The target is MoaE from Actinomycetes, a protein of molybdenum cofactor biosynthesis. Its site is a largely helical, glutamate-rich surface with a hydrophobic patch alongside, and the binder is an antibody Fv.

Target sequence: MNLVERSEVTETTLDTASLRAAVTAADAGAVVVFEGVVRDHDPEATGQVTGLEYTAHPDATTFLREIIAEANTEVHNELDHGPLPVRVVAAHRIGHLEVGDTALFVAVSAAHRQEAFAVCSNVVEEIKARVPIWKLQFGAEGSTWVGI

Starting Fv: VH: QVQLVESGGGVVRPGRSLRLSCAASGFTISRFQMNWVRQAPGKGLEWVAYIGSSGEFIYYRDSVKGRFTISRDDSKNTLYLQMNSLRTEDTAVYYCARDRRIRSEGGRSTRVMDVWGLGTTVTVSS VL: DIVMTQSPLSLSVTPGEPASISCRSSQSDPFGGQAFQLDWYLQKPGHSPQLLIYLVSNRLSGVPDRFSGSGSGTEYTLKISRVEAEDVGVYYCMQKFFRPYTFGQGTKLEIK

Computed backbone of the complex, before any changes:
Amino acid sequence: MNLVERSEVTETTLDTASLRAAVTAADAGAVVVFEGVVRDHDPEATGQVTGLEYTAHPDATTFLREIIAEANTEVHNELDHGPLPVRVVAAHRIGHLEVGDTALFVAVSAAHRQEAFAVCSNVVEEIKARVPIWKLQFGAEGSTWVGI
Amino acid sequence: QVQLVESGGGVVRPGRSLRLSCAASGFTISRFQMNWVRQAPGKGLEWVAYIGSSGEFIYYRDSVKGRFTISRDDSKNTLYLQMNSLRTEDTAVYYCARDRRIRSEGGRSTRVMDVWGLGTTVTVSS
Amino acid sequence: DIVMTQSPLSLSVTPGEPASISCRSSQSDPFGGQAFQLDWYLQKPGHSPQLLIYLVSNRLSGVPDRFSGSGSGTEYTLKISRVEAEDVGVYYCMQKFFRPYTFGQGTKLEIK
Repeated sequence: MNLVERSEVTETTLDTASLRAAVTAADAGAVVVFEGVVRDHDPEATGQVTGLEYTAHPDATTFLREIIAEANTEVHNELDHGPLPVRVVAAHRIGHLEVGDTALFVAVSAAHRQEAFAVCSNVVEEIKARVPIWKLQFGAEGSTWVGI
Repeated sequence: QVQLVESGGGVVRPGRSLRLSCAASGFTISRFQMNWVRQAPGKGLEWVAYIGSSGEFIYYRDSVKGRFTISRDDSKNTLYLQMNSLRTEDTAVYYCARDRRIRSEGGRSTRVMDVWGLGTTVTVSS
Repeated sequence: DIVMTQSPLSLSVTPGEPASISCRSSQSDPFGGQAFQLDWYLQKPGHSPQLLIYLVSNRLSGVPDRFSGSGSGTEYTLKISRVEAEDVGVYYCMQKFFRPYTFGQGTKLEIK
């Protein structure tokens, strides 16, 4: 097995230092991190965004596990590097978030940078395509319901 | 040319088994999630089964769970559907479909069934 | 399972005139305001289905701009601004937000 994964959906502030540490290993020469941070502008919102509410399907953590496994498999099938160890952490915060809060944290470690970048990119894109977590943005003109 | 071709359909009596194959050409299925979708005579489309690219994540519609098994052999670039304990209500044209990620101009992503096979007919009758 | 209900089930249109097909889901909002992942497919007579619209309103590359999709909540619509002979077939909406993925019953479009 070439994948070690950790997936969580939580109402509490993400402990990004702990999540980052979870992918550290002696056999991993590359680490890539993605943070999705709440910002004060969104193309689907009128005016300045003041806050967000995230809600999740009860099975959202199961979807994250599936996404990580599929994204890793697809990368390794493409790169043909063999079954080298890959570690992935993906955590999504739900509930009420303020501008500047981290909503999504993904960290990937791998033996080589090509795998680390490719797996991280594919995991993030699959999360945006598939994970059943939704946001409602608050602004001066009202609220807008969008996907993640 | 990207193509999917199903085979293995036929006429069988209730309680018998069939194995459908879906051969891919022009792309490698190892990079894709795959689906089976069926269409009963004169009826609409009905999703049947899904298999992830890892082969680990498999889902079925309830009416076939326990009787049908989806599988893939990436070395042969072929998707399979083993259909056991067939019933008359399983009579349909069976399509395989490639599932791929796509991104809109607005940056939102989803997965779609973008390539469909030609279909193979399964008839279950006494 | 989410039931997708199409209306009308059959539609006969004069060439050059508009057509509108609706799709209603049995659930819109299990969490108080989500957008559905909804696609539209066309099955031309004697052919396998082909994707037209994904994520409610996005045309697949190569689909004519006379096709448009819209909707939110429980109500979604496919519009064809000027029906052409090549548009005949059965149109299906499909949700893929919850498993199992489900299709509408289909809307047969014919030319008068």

Binder residues carry H: or L: for the heavy or light chain, target residues have no prefix, and numbering is sequential along each chain. The site's helices present Glu66, Glu70, Thr73, Glu74, Glu78, Glu125, Glu126 and Arg130, while strands and loops add His57, Pro132, Trp134 and Trp145. Every structure and effect on binding here is a computed estimate, plausible at best and never measured.

The first variant is L:Pro30Met, at a CDR-L1 proline with no consistent hold on the target. The modelled interaction gets stronger, and this becomes the running best. The methionine lies against Trp134, suggesting that a longer, flexible, nonpolar side chain reaches an aromatic surface that proline cannot.

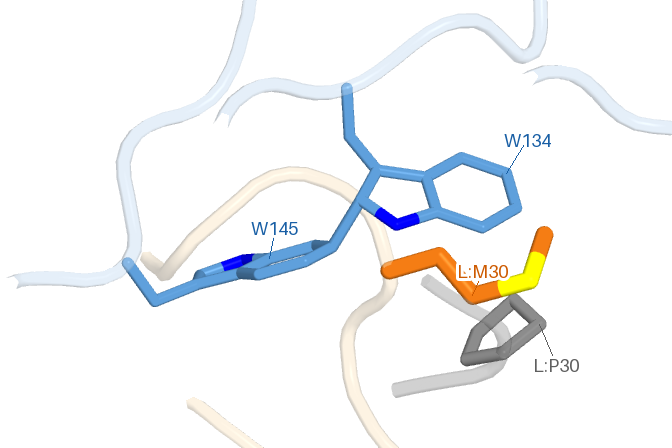
L:Pro30Met near Trp134 and Trp145, with the old side chain gray, the new one orange and target residues blue. In every panel, a dashed line is a polar contact in that particular model; the description keeps to bonds found in a majority of the models.

H:Gln33Arg + L:Phe31Val replaces a CDR-H1 glutamine that hydrogen-bonds to Glu70 and a CDR-L1 phenylalanine that grazes Trp134 and Trp145. The variant scores far below the running best and is dropped. No reliable pose emerges, so contacts cannot explain the result or divide it between the swaps.

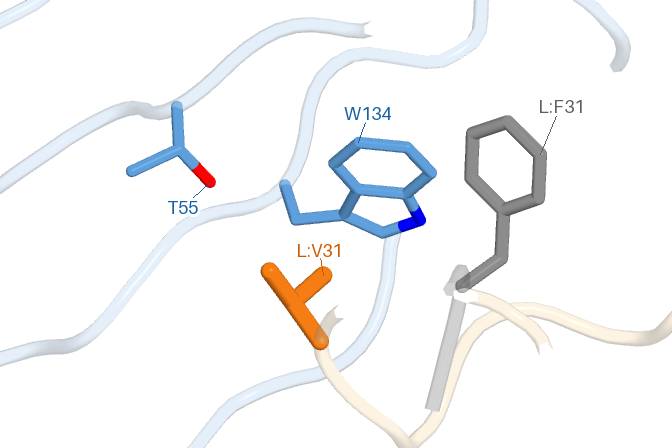
L:Phe31Val with Thr55 and Trp134.

In H:Ser53Ile + L:Phe31Asn, the outgoing CDR-H2 serine bonds to Glu70 through both backbone and hydroxyl, and the phenylalanine again only brushes the tryptophans. The predicted effect is positive, and both swaps are carried forward. H:Ile53 keeps the backbone bond and rests on Thr73 and Glu74, L:Asn31 lightly touches Trp134 and Gly147, and H:Arg101 gains a salt bridge to Glu74. Added packing along the helix may outweigh the lost hydroxyl, though neither swap is tested alone.

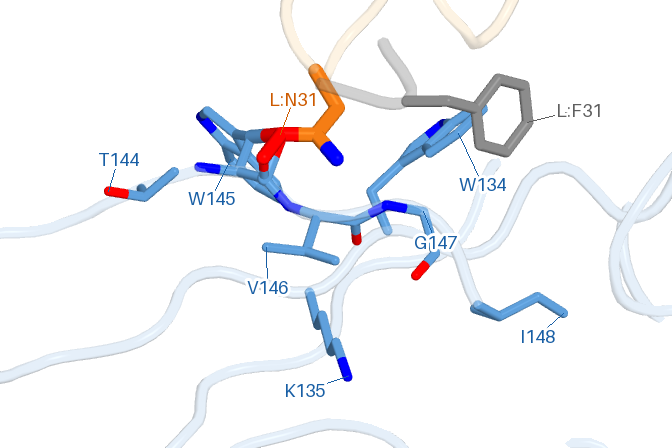
L:Phe31Asn among Trp134, Trp145, Gly147 and their neighbours.

L:Met30Pro restores the original residue where methionine leans on Trp134. It is inferior by the score, so methionine stays. Proline again finds no lasting partner, the pose moves, and contacts from H:Arg101 to Asn122 and L:Phe97 to Arg130 disappear. The preference for methionine thus holds in a different background, probably because of the tryptophan contact.

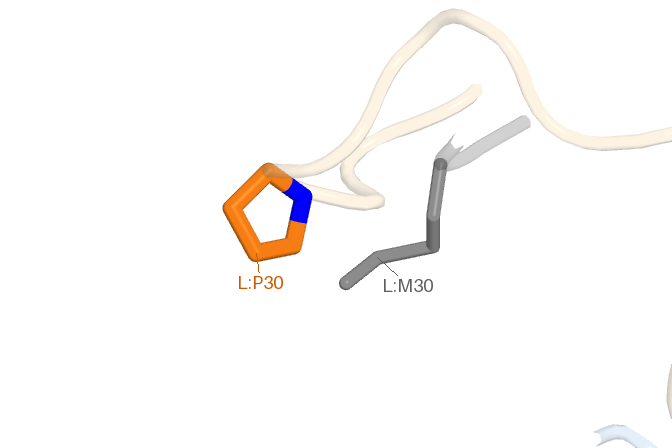
L:Met30Pro, with no target residue near enough to draw.

H:Ser54Gly + L:Phe97Met alters a CDR-H2 serine that touches Thr73 and bonds to Glu70 through backbone and side chain, along with a CDR-L3 ring lying on Arg130 and Pro132. The modelled interaction gets much weaker, and the pair is discarded. Glycine has no stable contact, while methionine meets Ala129 and Arg130 and bonds to the latter through its backbone. The shifted pose gives CDR-H3 new polar contacts but breaks the backbone bonds from H:Ser30 to Asn77 and H:Ile53 to Glu70. A loosened grip around Glu70 is a plausible cause, although either swap could contribute.

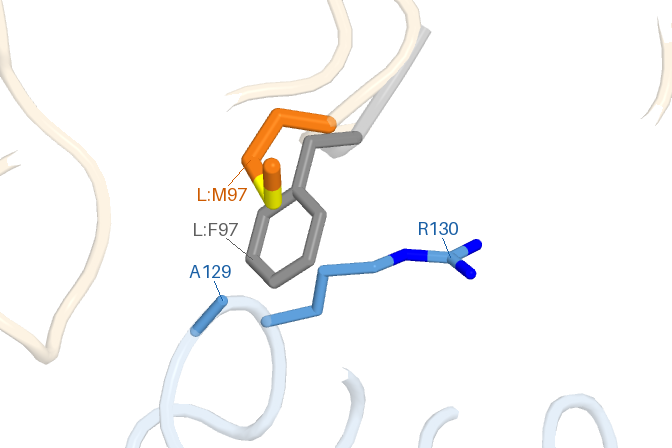
L:Phe97Met beside Ala129 and Arg130.

Next is L:Asn31Trp + L:Arg99Asn. The asparagine skims Trp134 and Gly147; the CDR-L3 arginine touches Phe63 and pairs with Glu66, despite the like charge of Arg130 nearby. The combination is predicted to be deleterious and is not kept. L:Trp31 settles against Trp134, but L:Asn99 engages nothing steadily, and H:Arg111 loses its salt bridge to Glu126 as the pose changes. The lost charge pairs may cost more than the aromatic contact returns.

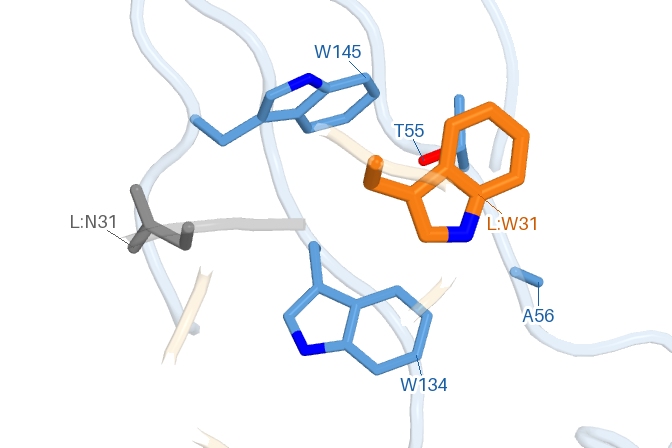
L:Asn31Trp with Thr55, Ala56, Trp134 and Trp145.

L:Gln37Glu changes a CDR-L1 amide that hydrogen-bonds to the backbone of Ala129. The predicted effect is negative, and the running best stands. Glutamate only grazes Ala129 and Arg130, and packing of H:Phe57 on Arg65 and L:Phe97 on Arg130 is lost. A carboxylate cannot donate a hydrogen bond to a backbone carbonyl, which likely matters here.

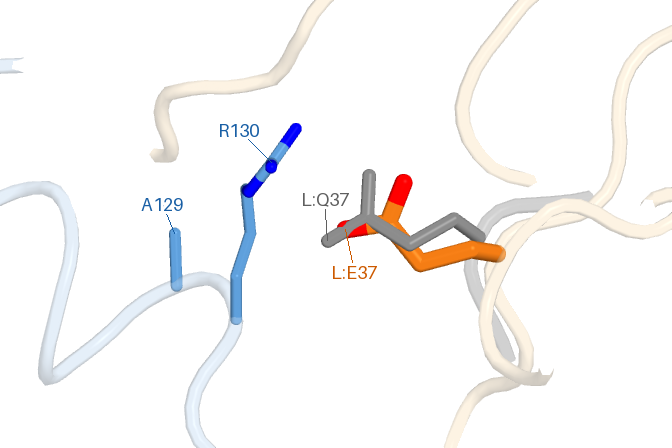
L:Gln37Glu next to Ala129 and Arg130.

L:Gln37Tyr exchanges the same partner of Ala129 for an aromatic residue. This variant scores below the running best, so glutamine remains. Tyrosine bonds to the backbone of Arg130 instead, and the binder shifts, giving up heavy-chain contacts with Glu66, Thr73 and Asn122. A donor alone seems insufficient; glutamine's size and reach probably count too.

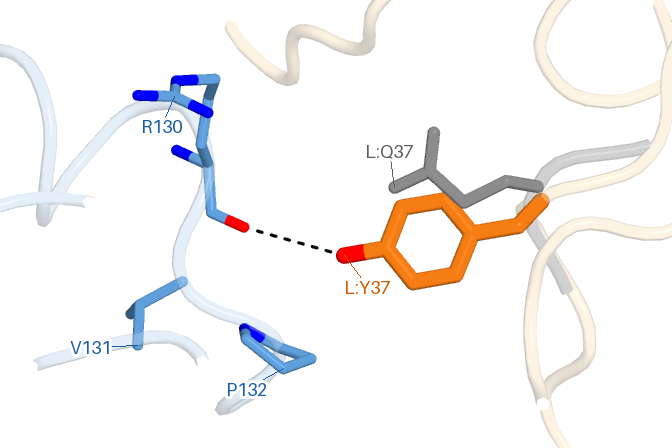
L:Gln37Tyr with Arg130, Val131 and Pro132.

H:Ser30Pro falls in CDR-H1, where the serine's backbone bonds to Asn77. The swap is predicted to be neutral and is not adopted. Proline preserves that bond, consistent with a contact that depends little on the side chain.

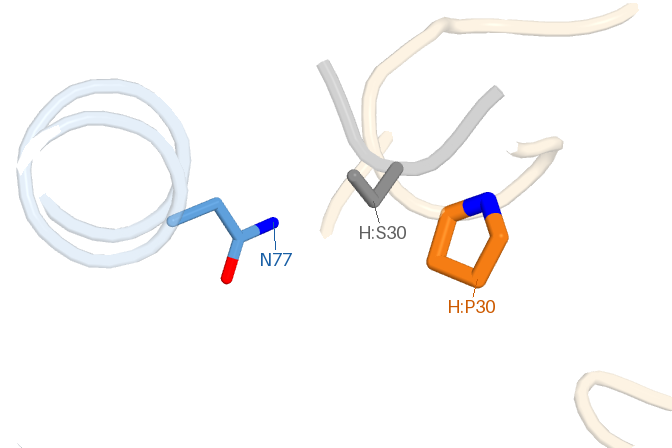
H:Ser30Pro beside Asn77.

H:Tyr59Gln replaces a CDR-H2 ring resting against Glu66. The result is far inferior by the score, and tyrosine is retained. Glutamine makes no persistent contact, and the displaced binder loses packing from H:Ile53 to Thr73, H:Phe57 to Arg65 and L:Phe97 to Arg130. Such widespread losses suggest that the ring helps set the orientation of the whole Fv.

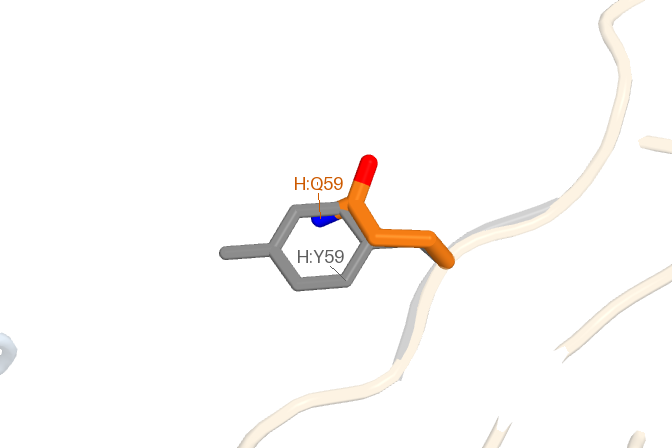
H:Tyr59Gln, with no target residue within drawing range.

H:Tyr50Phe removes a CDR-H2 hydroxyl that hydrogen-bonds to Glu66. The swap is predicted to be beneficial and joins the running best. Phenylalanine scarcely reaches Glu66, but H:Gln33 regains its bond to Glu70 and L:Phe98 now meets Phe63. The local contacts do not explain the gain; perhaps releasing the hydroxyl's bond lets neighbouring loops seat better.

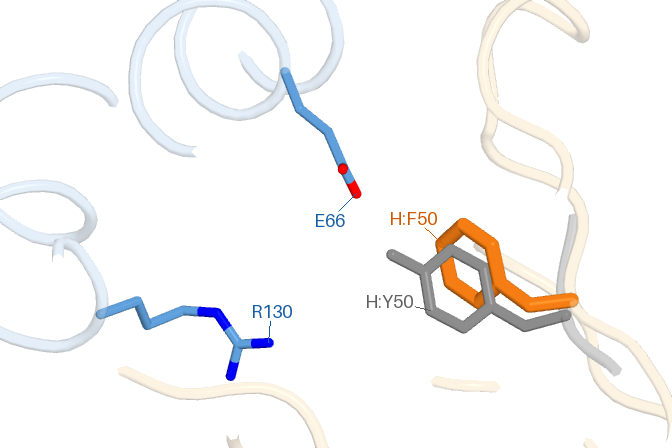
H:Tyr50Phe with Glu66 and Arg130.

With H:Arg31Lys, the outgoing CDR-H1 arginine both lies against Glu78 and forms a salt bridge with it. The variant scores about level with the running best, which keeps its arginine. Lysine retains the packing without the bridge, so that particular charge pair appears to add little.

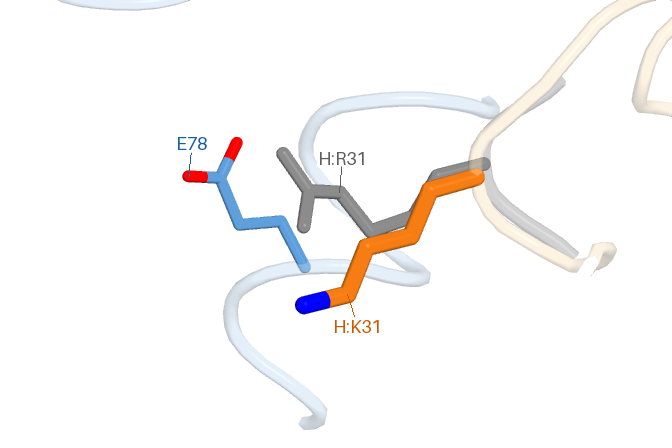
H:Arg31Lys next to Glu78.

H:Gln33Arg + L:Gly32Gln changes the glutamine bonded to Glu70 and a CDR-L1 glycine in faint contact with Trp145. The predicted effect is strongly negative, and neither swap is kept. H:Arg33 forms salt bridges with Glu66 and Glu70 but comes close to Arg130, while L:Gln32 just brushes Lys135. Although CDR-H3 gains hydrogen bonds, H:Ser54 loses its hold on Glu70 and Thr73. The bulky arginine may disrupt that network while also meeting charge repulsion.

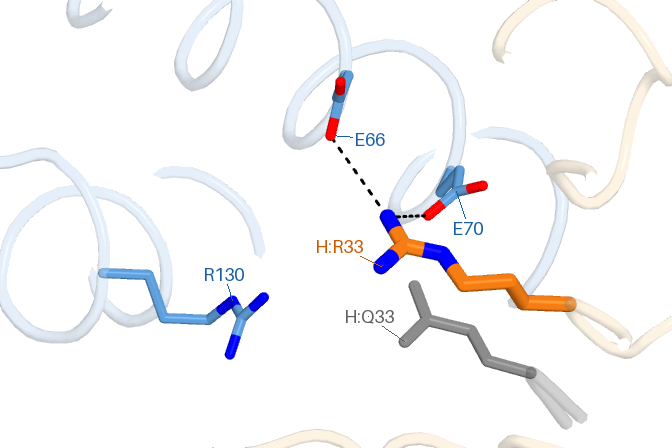
H:Gln33Arg among Glu66, Glu70 and Arg130.

H:Gln33Arg + H:Ser54Val replaces residues that each hydrogen-bond to Glu70, with the serine also touching Thr73. The modelled interaction gets far weaker, leaving the running best unchanged. Arginine again pairs with Glu66 and Glu70 near Arg130, and valine merely skims Thr73. H:Arg111 gains a bridge to Glu70, but the backbone bonds of H:Ser30 and H:Ile53 vanish. Extra salt bridges apparently do not compensate for a poorer fit along the helix.

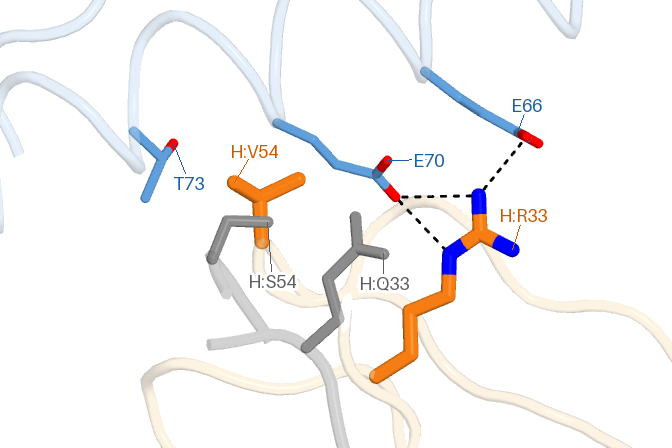
H:Gln33Arg + H:Ser54Val with Glu66, Glu70 and Thr73.

L:Gly32Gln by itself adds a side chain where glycine grazes Trp145. The predicted effect is about nil, and glycine stays. Glutamine finds no steady partner, and L:Asn31 loses its packing against Trp145. This points to H:Gln33Arg as the likely source of the large drop when the two swaps are combined.

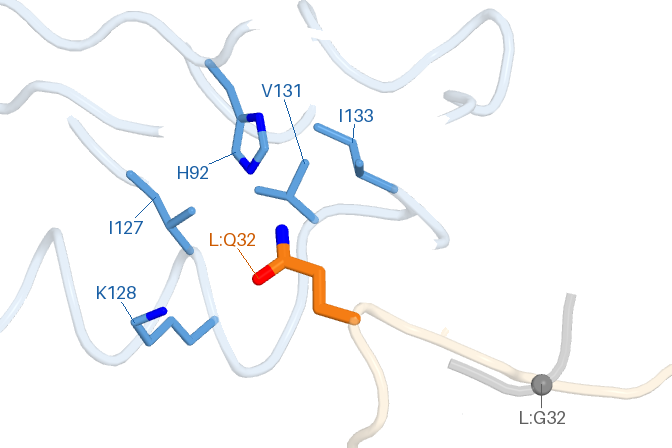
L:Gly32Gln with His92, Ile127, Lys128, Val131 and Ile133.

The overall best carries H:Tyr50Phe + H:Ser53Ile + L:Pro30Met + L:Phe31Asn. It scores far above the start and has a confidently predicted interface.

Final Fv: VH: QVQLVESGGGVVRPGRSLRLSCAASGFTISRFQMNWVRQAPGKGLEWVAFIGISGEFIYYRDSVKGRFTISRDDSKNTLYLQMNSLRTEDTAVYYCARDRRIRSEGGRSTRVMDVWGLGTTVTVSS VL: DIVMTQSPLSLSVTPGEPASISCRSSQSDMNGGQAFQLDWYLQKPGHSPQLLIYLVSNRLSGVPDRFSGSGSGTEYTLKISRVEAEDVGVYYCMQKFFRPYTFGQGTKLEIK

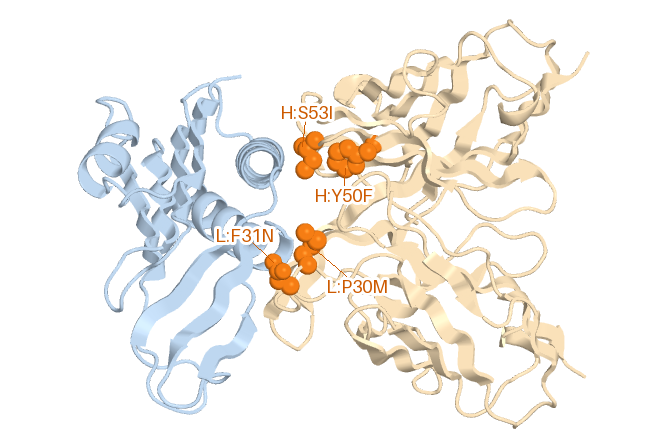
The final complex, with the target pale blue, the binder pale orange and side chains that differ from the start as orange spheres.

Against this target, the predictions favor a close heavy-chain fit along the helix from Glu66 to Glu78. Glu70 takes neutral hydrogen-bonding partners at H:Gln33 and H:Ser54, plus CDR-H2 backbone, while nonpolar H:Ile53 covers Thr73 and Glu74; the evidence for these positions comes from paired swaps. Around Glu66, the favored design places aromatic rings at H:Tyr59 and H:Phe57, a ring without a hydroxyl at H:Phe50, and a positive charge at L:Arg99. H:Arg101, H:Arg103 and H:Arg111, never varied, complement Glu74, Glu125 and Glu126.

In the light chain, the predictions favor flexible, nonpolar L:Met30 against Trp134 and an amide at L:Gln37, with L:Phe97 and L:Phe98 covering the surface around Pro132. They argue against proline in place of L:Met30, glutamate or tyrosine for L:Gln37, glutamine for H:Tyr59, and changes that undo the bonds from H:Ser54 to Glu70. They also disfavor arginine in place of H:Gln33, close to Arg130: even on this acidic surface, added positive charge has to fit its surroundings.